The target is a helix-turn-helix transcriptional regulator from Bacilli.

Target sequence: MCCWLLIYDSIKEKLITHLEVIVLEIVNHVQHYRKQANLTQEKLAQLAHVSRKTINSLERGHYTPSLLLALQISKILNLDINVIFSIKE

Starting nanobody, numbered sequentially: EVQLQASGGGFVQPGGSLRLSCAASGAISSNSNPGWFRQAPGKEREFVSAINGGSGTIHYYADSVKGRFTISRDNSKNTVYLQMNSLRAEDTATYYCAWREVRSGSRLYAYWGQGTQVTVSS

All structures and binding effects here are model predictions, and experiments might show otherwise.

## Trial 1: Position 56

The first replacement is glycine 56 to valine, in the binder's CDR2. Gly56 makes no lasting contact with the target.

The replacement pushes predicted binding sharply upward, and this design becomes the baseline. Val56 makes no lasting contact either, so any benefit may be indirect, perhaps through a stiffer loop.

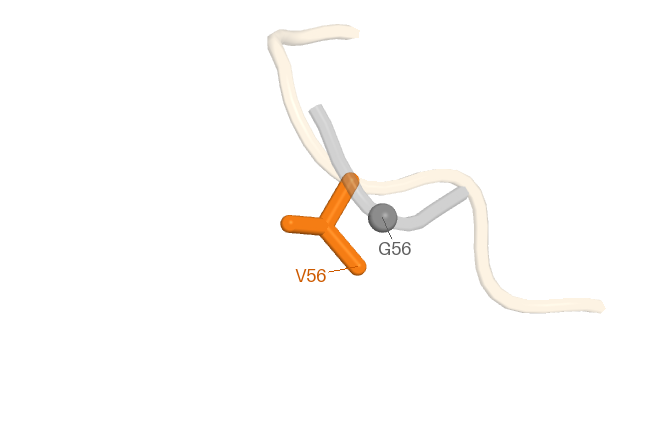
Glycine 56 to valine, old residue gray and new orange; target residues, blue in other close-ups, are too distant to draw. Only one of the repeated predictions is pictured each time, with dashes for its possible hydrogen bonds; a bond that most other predictions lack is treated as absent in the text.

## Trial 2: Positions 52, 58 and 108

This trial combines asparagine 52 to histidine, isoleucine 58 to valine and leucine 108 to asparagine. In CDR2, Asn52 rests against target Asn78 and Ile58 against target Ala37; in CDR3, Leu108 grazes target Asp80 and Asn82.

The resulting binder is predicted to fall far short of the baseline. It has no reliable modelled placement, and no single replacement can be blamed.

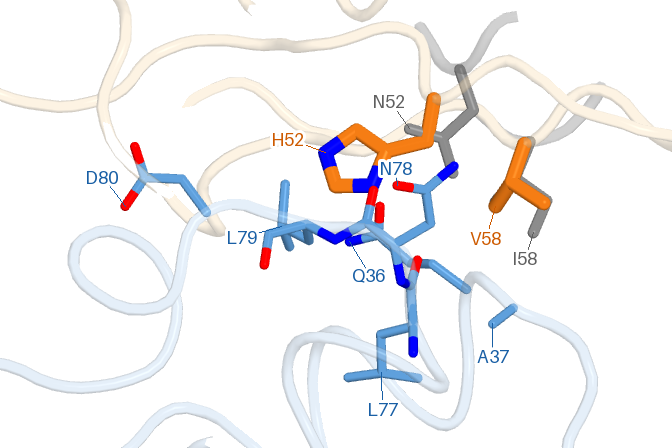
Asparagine 52 to histidine and isoleucine 58 to valine, overlaid on the baseline pose near target Ala37 and Asn78.

## Trial 3: Positions 100, 101 and 107

CDR3 receives arginine 100 to tryptophan, glutamate 101 to valine and arginine 107 to phenylalanine. Arg100 hydrogen-bonds to target Asn78, backbone included, and touches target Leu79 and Asp80. Glu101 has no steady partner, and Arg107 lies near the like-charged target Lys75.

Incorporating these replacements is expected to reduce affinity. Trp100 touches only target Asp80, and the other two make no stable contact. The lost hydrogen bonds may outweigh any relief from charge repulsion.

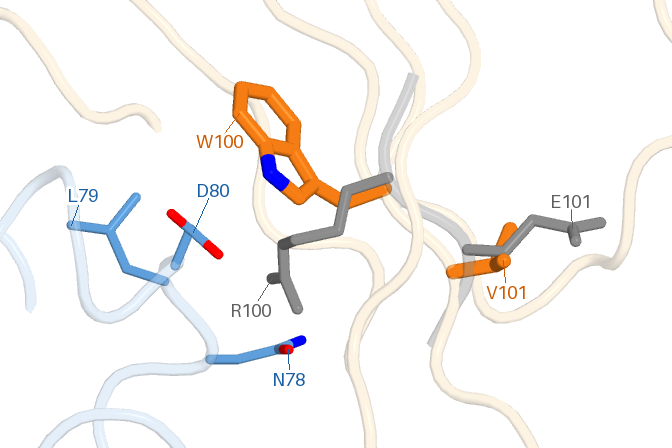
Arginine 100 to tryptophan and glutamate 101 to valine, with target Asn78, Leu79 and Asp80.

## Trial 4: Position 102

Valine 102 to tyrosine enlarges a CDR3 residue that only brushes target Asn78.

The replacement moves predicted binding downward. Tyr102 brushes the same residue, so the contacts do not explain the loss.

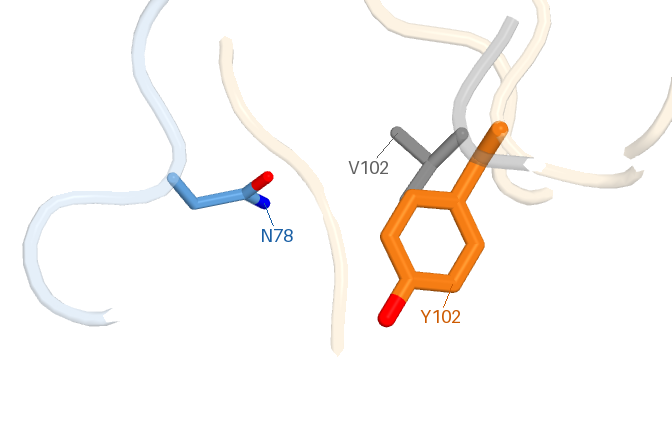
Valine 102 to tyrosine, with target Asn78.

## Trial 5: Position 58

Isoleucine 58 to phenylalanine alters the side chain lying against Ala37, in a target helix.

The binder with Phe58 is predicted to underperform the baseline. The contact persists, suggesting that a rigid ring suits this spot less well.

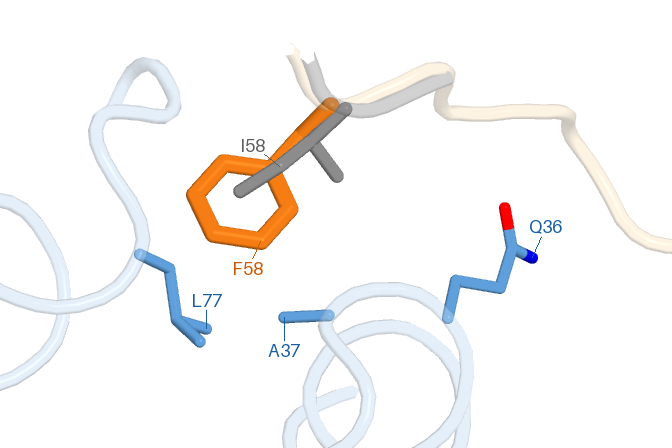
Isoleucine 58 to phenylalanine, with target Gln36, Ala37 and Leu77.

## Trial 6: Positions 53, 107 and 109

The replacements are glycine 53 to threonine, arginine 107 to glycine and tyrosine 109 to lysine. Gly53 grazes target Asn78, Arg107 sits near target Lys75, and Tyr109 leans on target Asp80.

Incorporating all three is expected to reduce affinity greatly. No dependable binding geometry emerges, and their separate effects cannot be read from this trial.

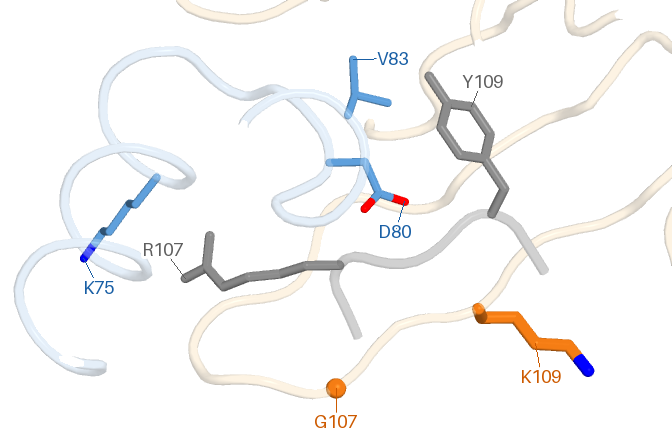
Arginine 107 to glycine and tyrosine 109 to lysine, overlaid on the baseline pose near target Lys75, Asp80 and Val83.

## Trial 7: Position 50

Alanine 50 to phenylalanine adds a ring where CDR2 lightly touches target Leu79.

This drives predicted binding steeply downward and leaves the binder's placement uncertain. There is probably too little room for an aromatic side chain.

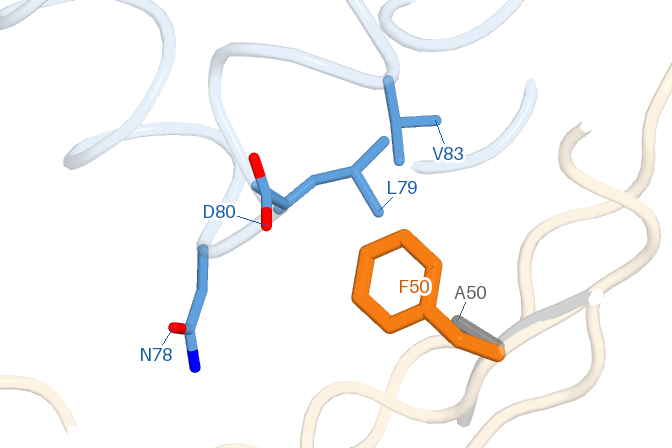
Alanine 50 to phenylalanine, overlaid on the baseline pose near target Leu79 and Val83.

## Trial 8: Position 52

Asparagine 52 to threonine changes a side chain resting against Asn78, in a target loop.

The binder with Thr52 is predicted to outbind the baseline and takes its place. Thr52 keeps the contact, and its compact, branched shape may fit the loop more closely.

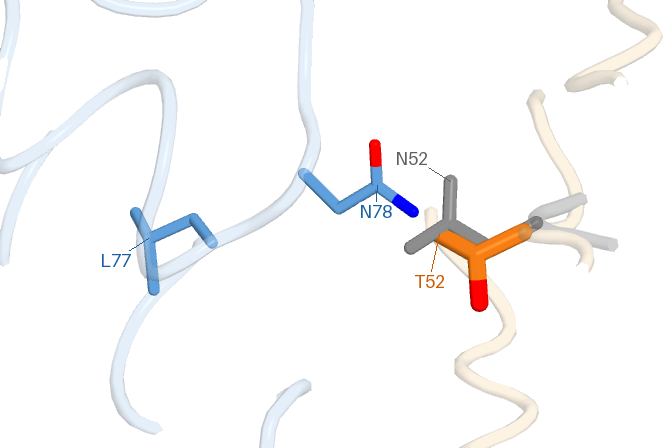
Asparagine 52 to threonine, with target Leu77 and Asn78.

## Trial 9: Positions 58, 100 and 107

Isoleucine 58 to valine accompanies arginine 100 to asparagine and arginine 107 to glutamine. Ile58 touches target Ala37, while Arg100 hydrogen-bonds to target Asn78 and contacts target Leu79 and Asp80. Arg107 has no steady partner in this baseline.

Incorporating the set is expected to boost affinity, and all three enter the baseline. Val58 keeps its contact. Asn100 disengages, while Gln107 hydrogen-bonds to target Asn78 and lies against it and target Leu79. Binder Tyr109 gains a backbone hydrogen bond to target Asp80. CDR3 seems to grip the loop in a new way, although no single replacement can take the credit.

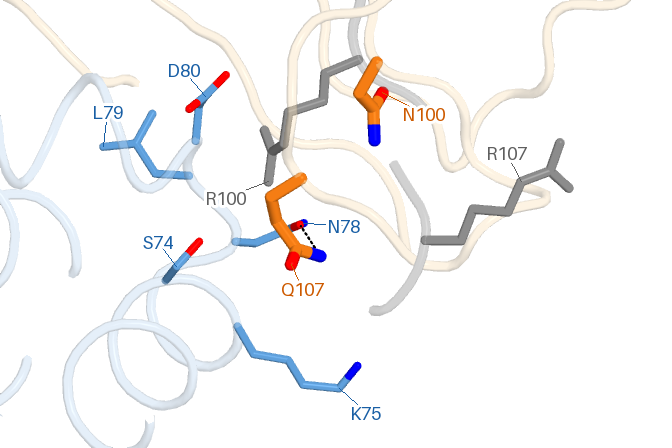
Arginine 107 to glutamine and arginine 100 to asparagine near target Asn78, Leu79 and Asp80, with the old binder overlaid on the new pose.

## Trial 10: Position 107

Glutamine 107 to isoleucine puts a hydrocarbon in place of a side chain that hydrogen-bonds to target Asn78 and touches target Leu79.

The replacement pushes predicted binding downward. Ile107 touches target Asn78, Leu79 and Asp80 but cannot form the hydrogen bond, and packing alone apparently serves this largely polar loop less well.

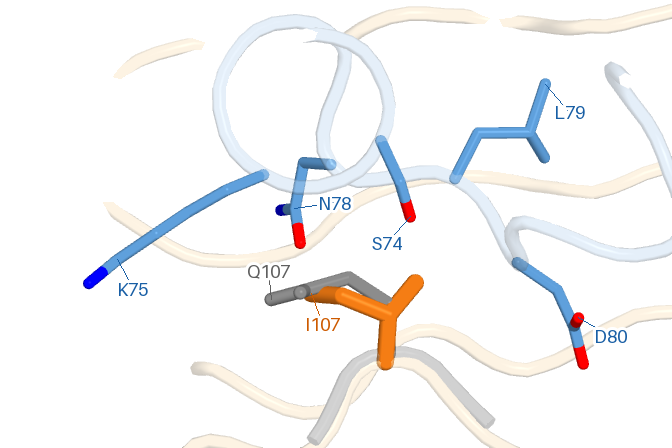
Glutamine 107 to isoleucine, with target Asn78, Leu79 and Asp80.

## Trial 11: Position 53

Glycine 53 to leucine adds a side chain where CDR2 skims target Asn78.

The binder with Leu53 is predicted to trail the baseline by a wide margin and cannot be placed reliably. CDR2 may need a backbone shape that glycine adopts most easily.

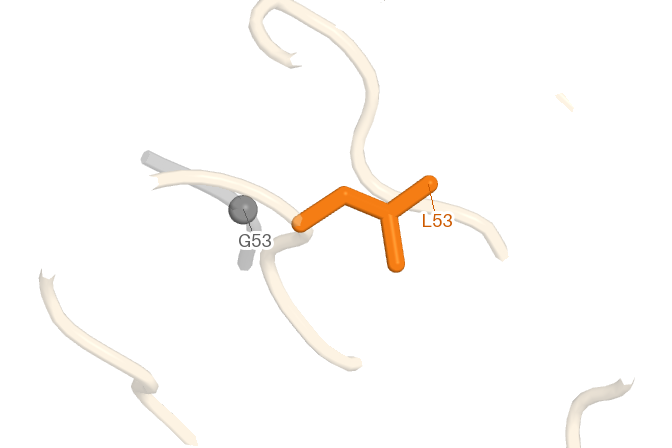
Glycine 53 to leucine, overlaid on the baseline pose with no target residue in range.

## Trial 12: Position 53 again

Glycine 53 to threonine, part of trial 6, now appears alone at this glancing contact with target Asn78.

Incorporating Thr53 is expected to reduce affinity greatly, again without a credible pose. A smaller, polar residue fares as leucine does, supporting a need for glycine itself.

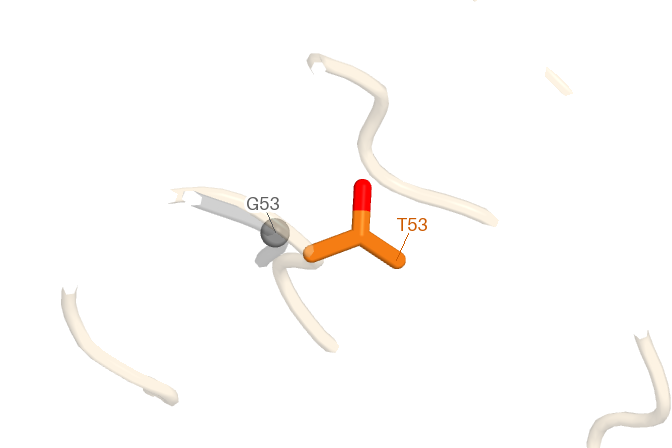
Glycine 53 to threonine, overlaid on the baseline pose with no target residue in range.

## Trial 13: Position 109

Tyrosine 109 to tryptophan enlarges a residue that holds target Asp80 through packing and a backbone hydrogen bond.

This sends predicted binding sharply downward. Trp109 has no stable contact, binder Phe37 leaves target Val83, and binder Gln107 leaves target Leu79, while binder Lys66 meets target Gln36. The larger ring probably shifts the whole binder.

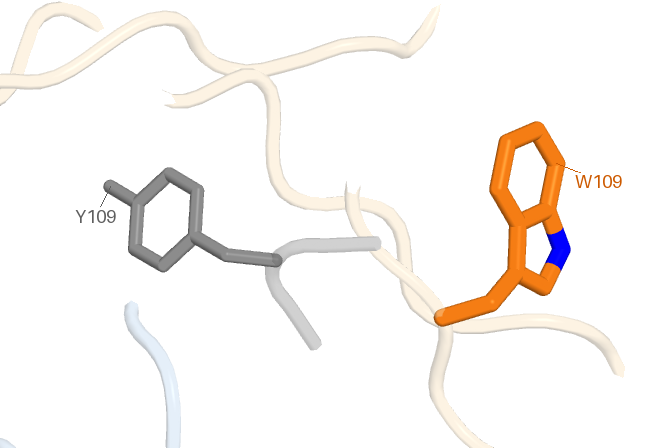
Tyrosine 109 to tryptophan, with the old binder overlaid on the new pose and no target residue in range.

## Trial 14: Positions 33, 50 and 107

This trial joins asparagine 33 to threonine, in CDR1, with alanine 50 to tyrosine and glutamine 107 to leucine. Asn33 and Gln107 both hydrogen-bond to target Asn78, and Ala50 grazes target Leu79.

This binder is predicted to fall far below the baseline, with no trustworthy placement. Crowding at position 50 would agree with trial 7, but lost hydrogen bonds could also contribute.

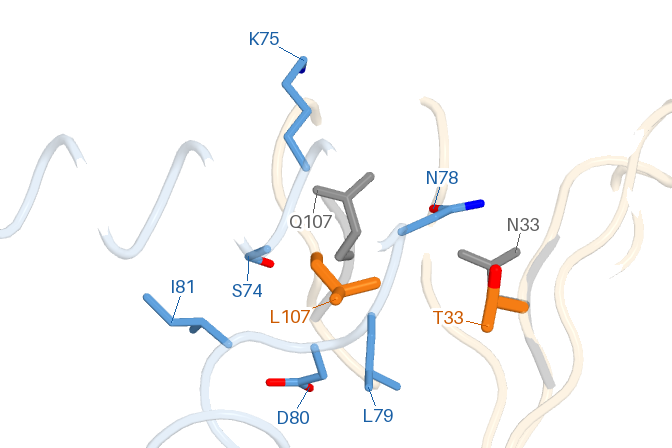
Glutamine 107 to leucine and asparagine 33 to threonine, overlaid on the baseline pose near target Asn78 and Leu79.

## Trial 15: Position 58

Valine 58 to glutamine makes the contact with target Ala37 polar.

Incorporating Gln58 is expected to leave affinity about the same, so Val58 stays. Gln58 keeps the contact and adds a hydrogen bond to the backbone of target Ala37, perhaps offset by the cost of ordering and desolvating a flexible side chain.

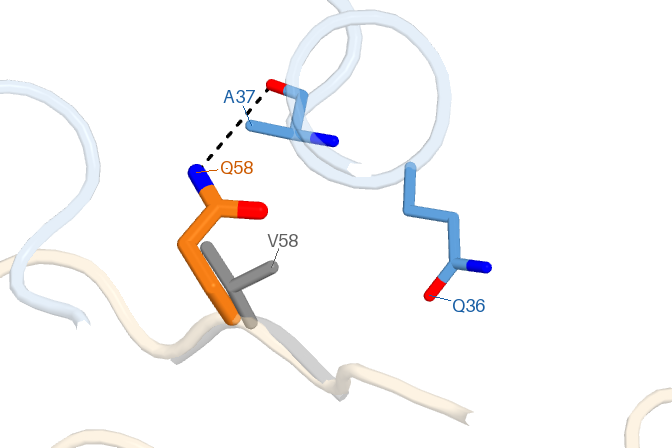
Valine 58 to glutamine, with target Gln36 and Ala37.

## Trial 16: Positions 55, 106 and 107

The replacements are serine 55 to valine, serine 106 to threonine and glutamine 107 to arginine. Neither serine has a steady partner, whereas Gln107 engages target Asn78 and Leu79.

Together they push predicted binding downward. Val55 and Thr106 remain unengaged. Arg107 preserves glutamine's contacts, including the hydrogen bond, and also touches target Lys75. Charge repulsion is a plausible cause, though arginine's effect is not isolated.

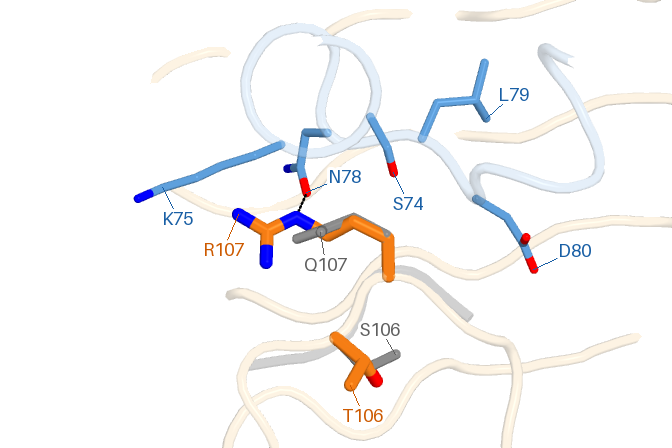
Glutamine 107 to arginine and serine 106 to threonine, with target Lys75, Asn78 and Leu79.

## Trial 17: Position 109

Tyrosine 109 to leucine exchanges the ring lying on target Asp80 for a branched hydrocarbon.

The binder with Leu109 is predicted to underperform the baseline severely, and its pose is unresolved. Hydrophobicity alone seems unable to substitute for tyrosine's shape and hydroxyl.

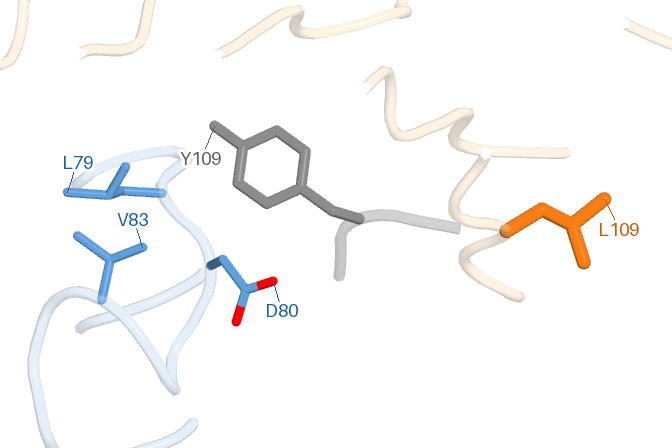
Tyrosine 109 to leucine, overlaid on the baseline pose near target Leu79, Asp80 and Val83.

## Trial 18: Position 108

Leucine 108 to valine shortens a side chain that brushes target Asp80, Ile81 and Asn82.

Incorporating Val108 is expected to reduce affinity. It grazes only target Asp80, suggesting that leucine's longer reach is useful.

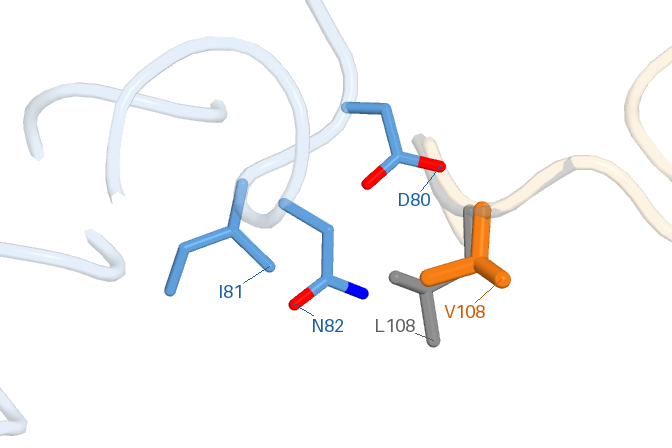
Leucine 108 to valine, with target Asp80, Ile81 and Asn82.

## Trial 19: Position 109

Tyrosine 109 to arginine places a positive charge at the contact with target Asp80.

The replacement pushes predicted binding far downward, and no convincing complex forms in the model. A possible salt bridge apparently cannot make up for tyrosine's fit.

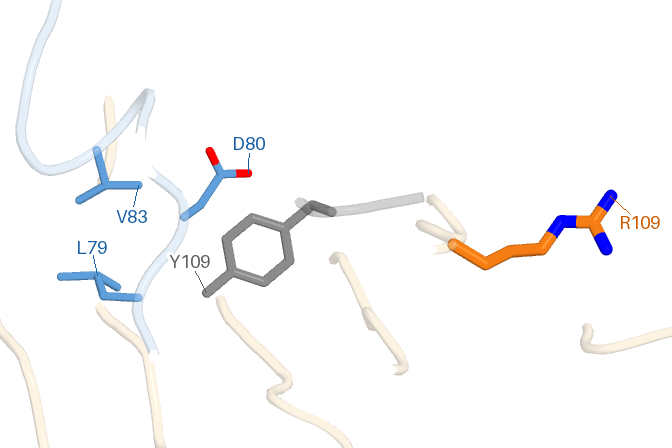
Tyrosine 109 to arginine, overlaid on the baseline pose near target Leu79, Asp80 and Val83.

## The resulting design

The best design comes from trial 9. It carries Thr52, Val56, Val58, Asn100 and Gln107, and is predicted to bind far better than the starting nanobody, with a confidently modelled interface.

Final sequence: EVQLQASGGGFVQPGGSLRLSCAASGAISSNSNPGWFRQAPGKEREFVSAITGGSVTVHYYADSVKGRFTISRDNSKNTVYLQMNSLRAEDTATYYCAWNEVRSGSQLYAYWGQGTQVTVSS

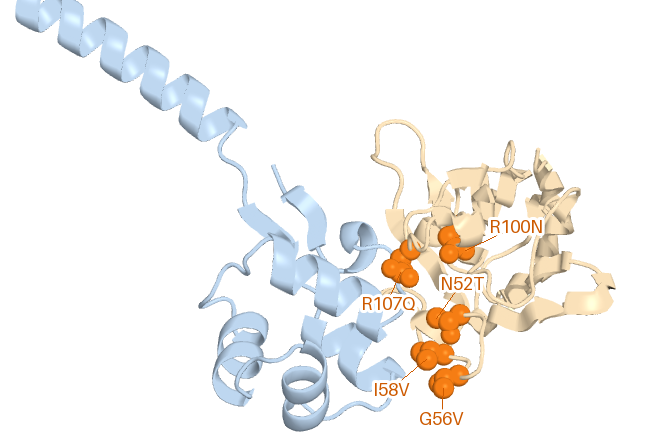
The final complex, target pale blue and binder pale orange, with side chains that differ from the start as orange spheres.

## What this target wants

The predictions favor neutral, polar side chains around the target loop from Asn78 to Asp80. Binder Asn33 and Gln107 hydrogen-bond to target Asn78, a compact Thr52 rests against it, and binder Tyr109 holds target Asp80.

Framework aromatics, never varied here, cover the target helices. Binder Phe37 and Phe47 meet target Val83, and binder Tyr60 spans target Tyr33, Gln36, Ala37, Leu77 and Leu79. The backbone of binder Tyr61 hydrogen-bonds to target His32 and Gln36.

Elsewhere in the binder, the predictions favor glycine at 53, valine at 56 and 102, valine or glutamine at 58, and leucine at 108. They argue against aromatic rings at 50 and 58, hydrophobic residues and possibly positive charge at 107, and every tested substitute for Tyr109.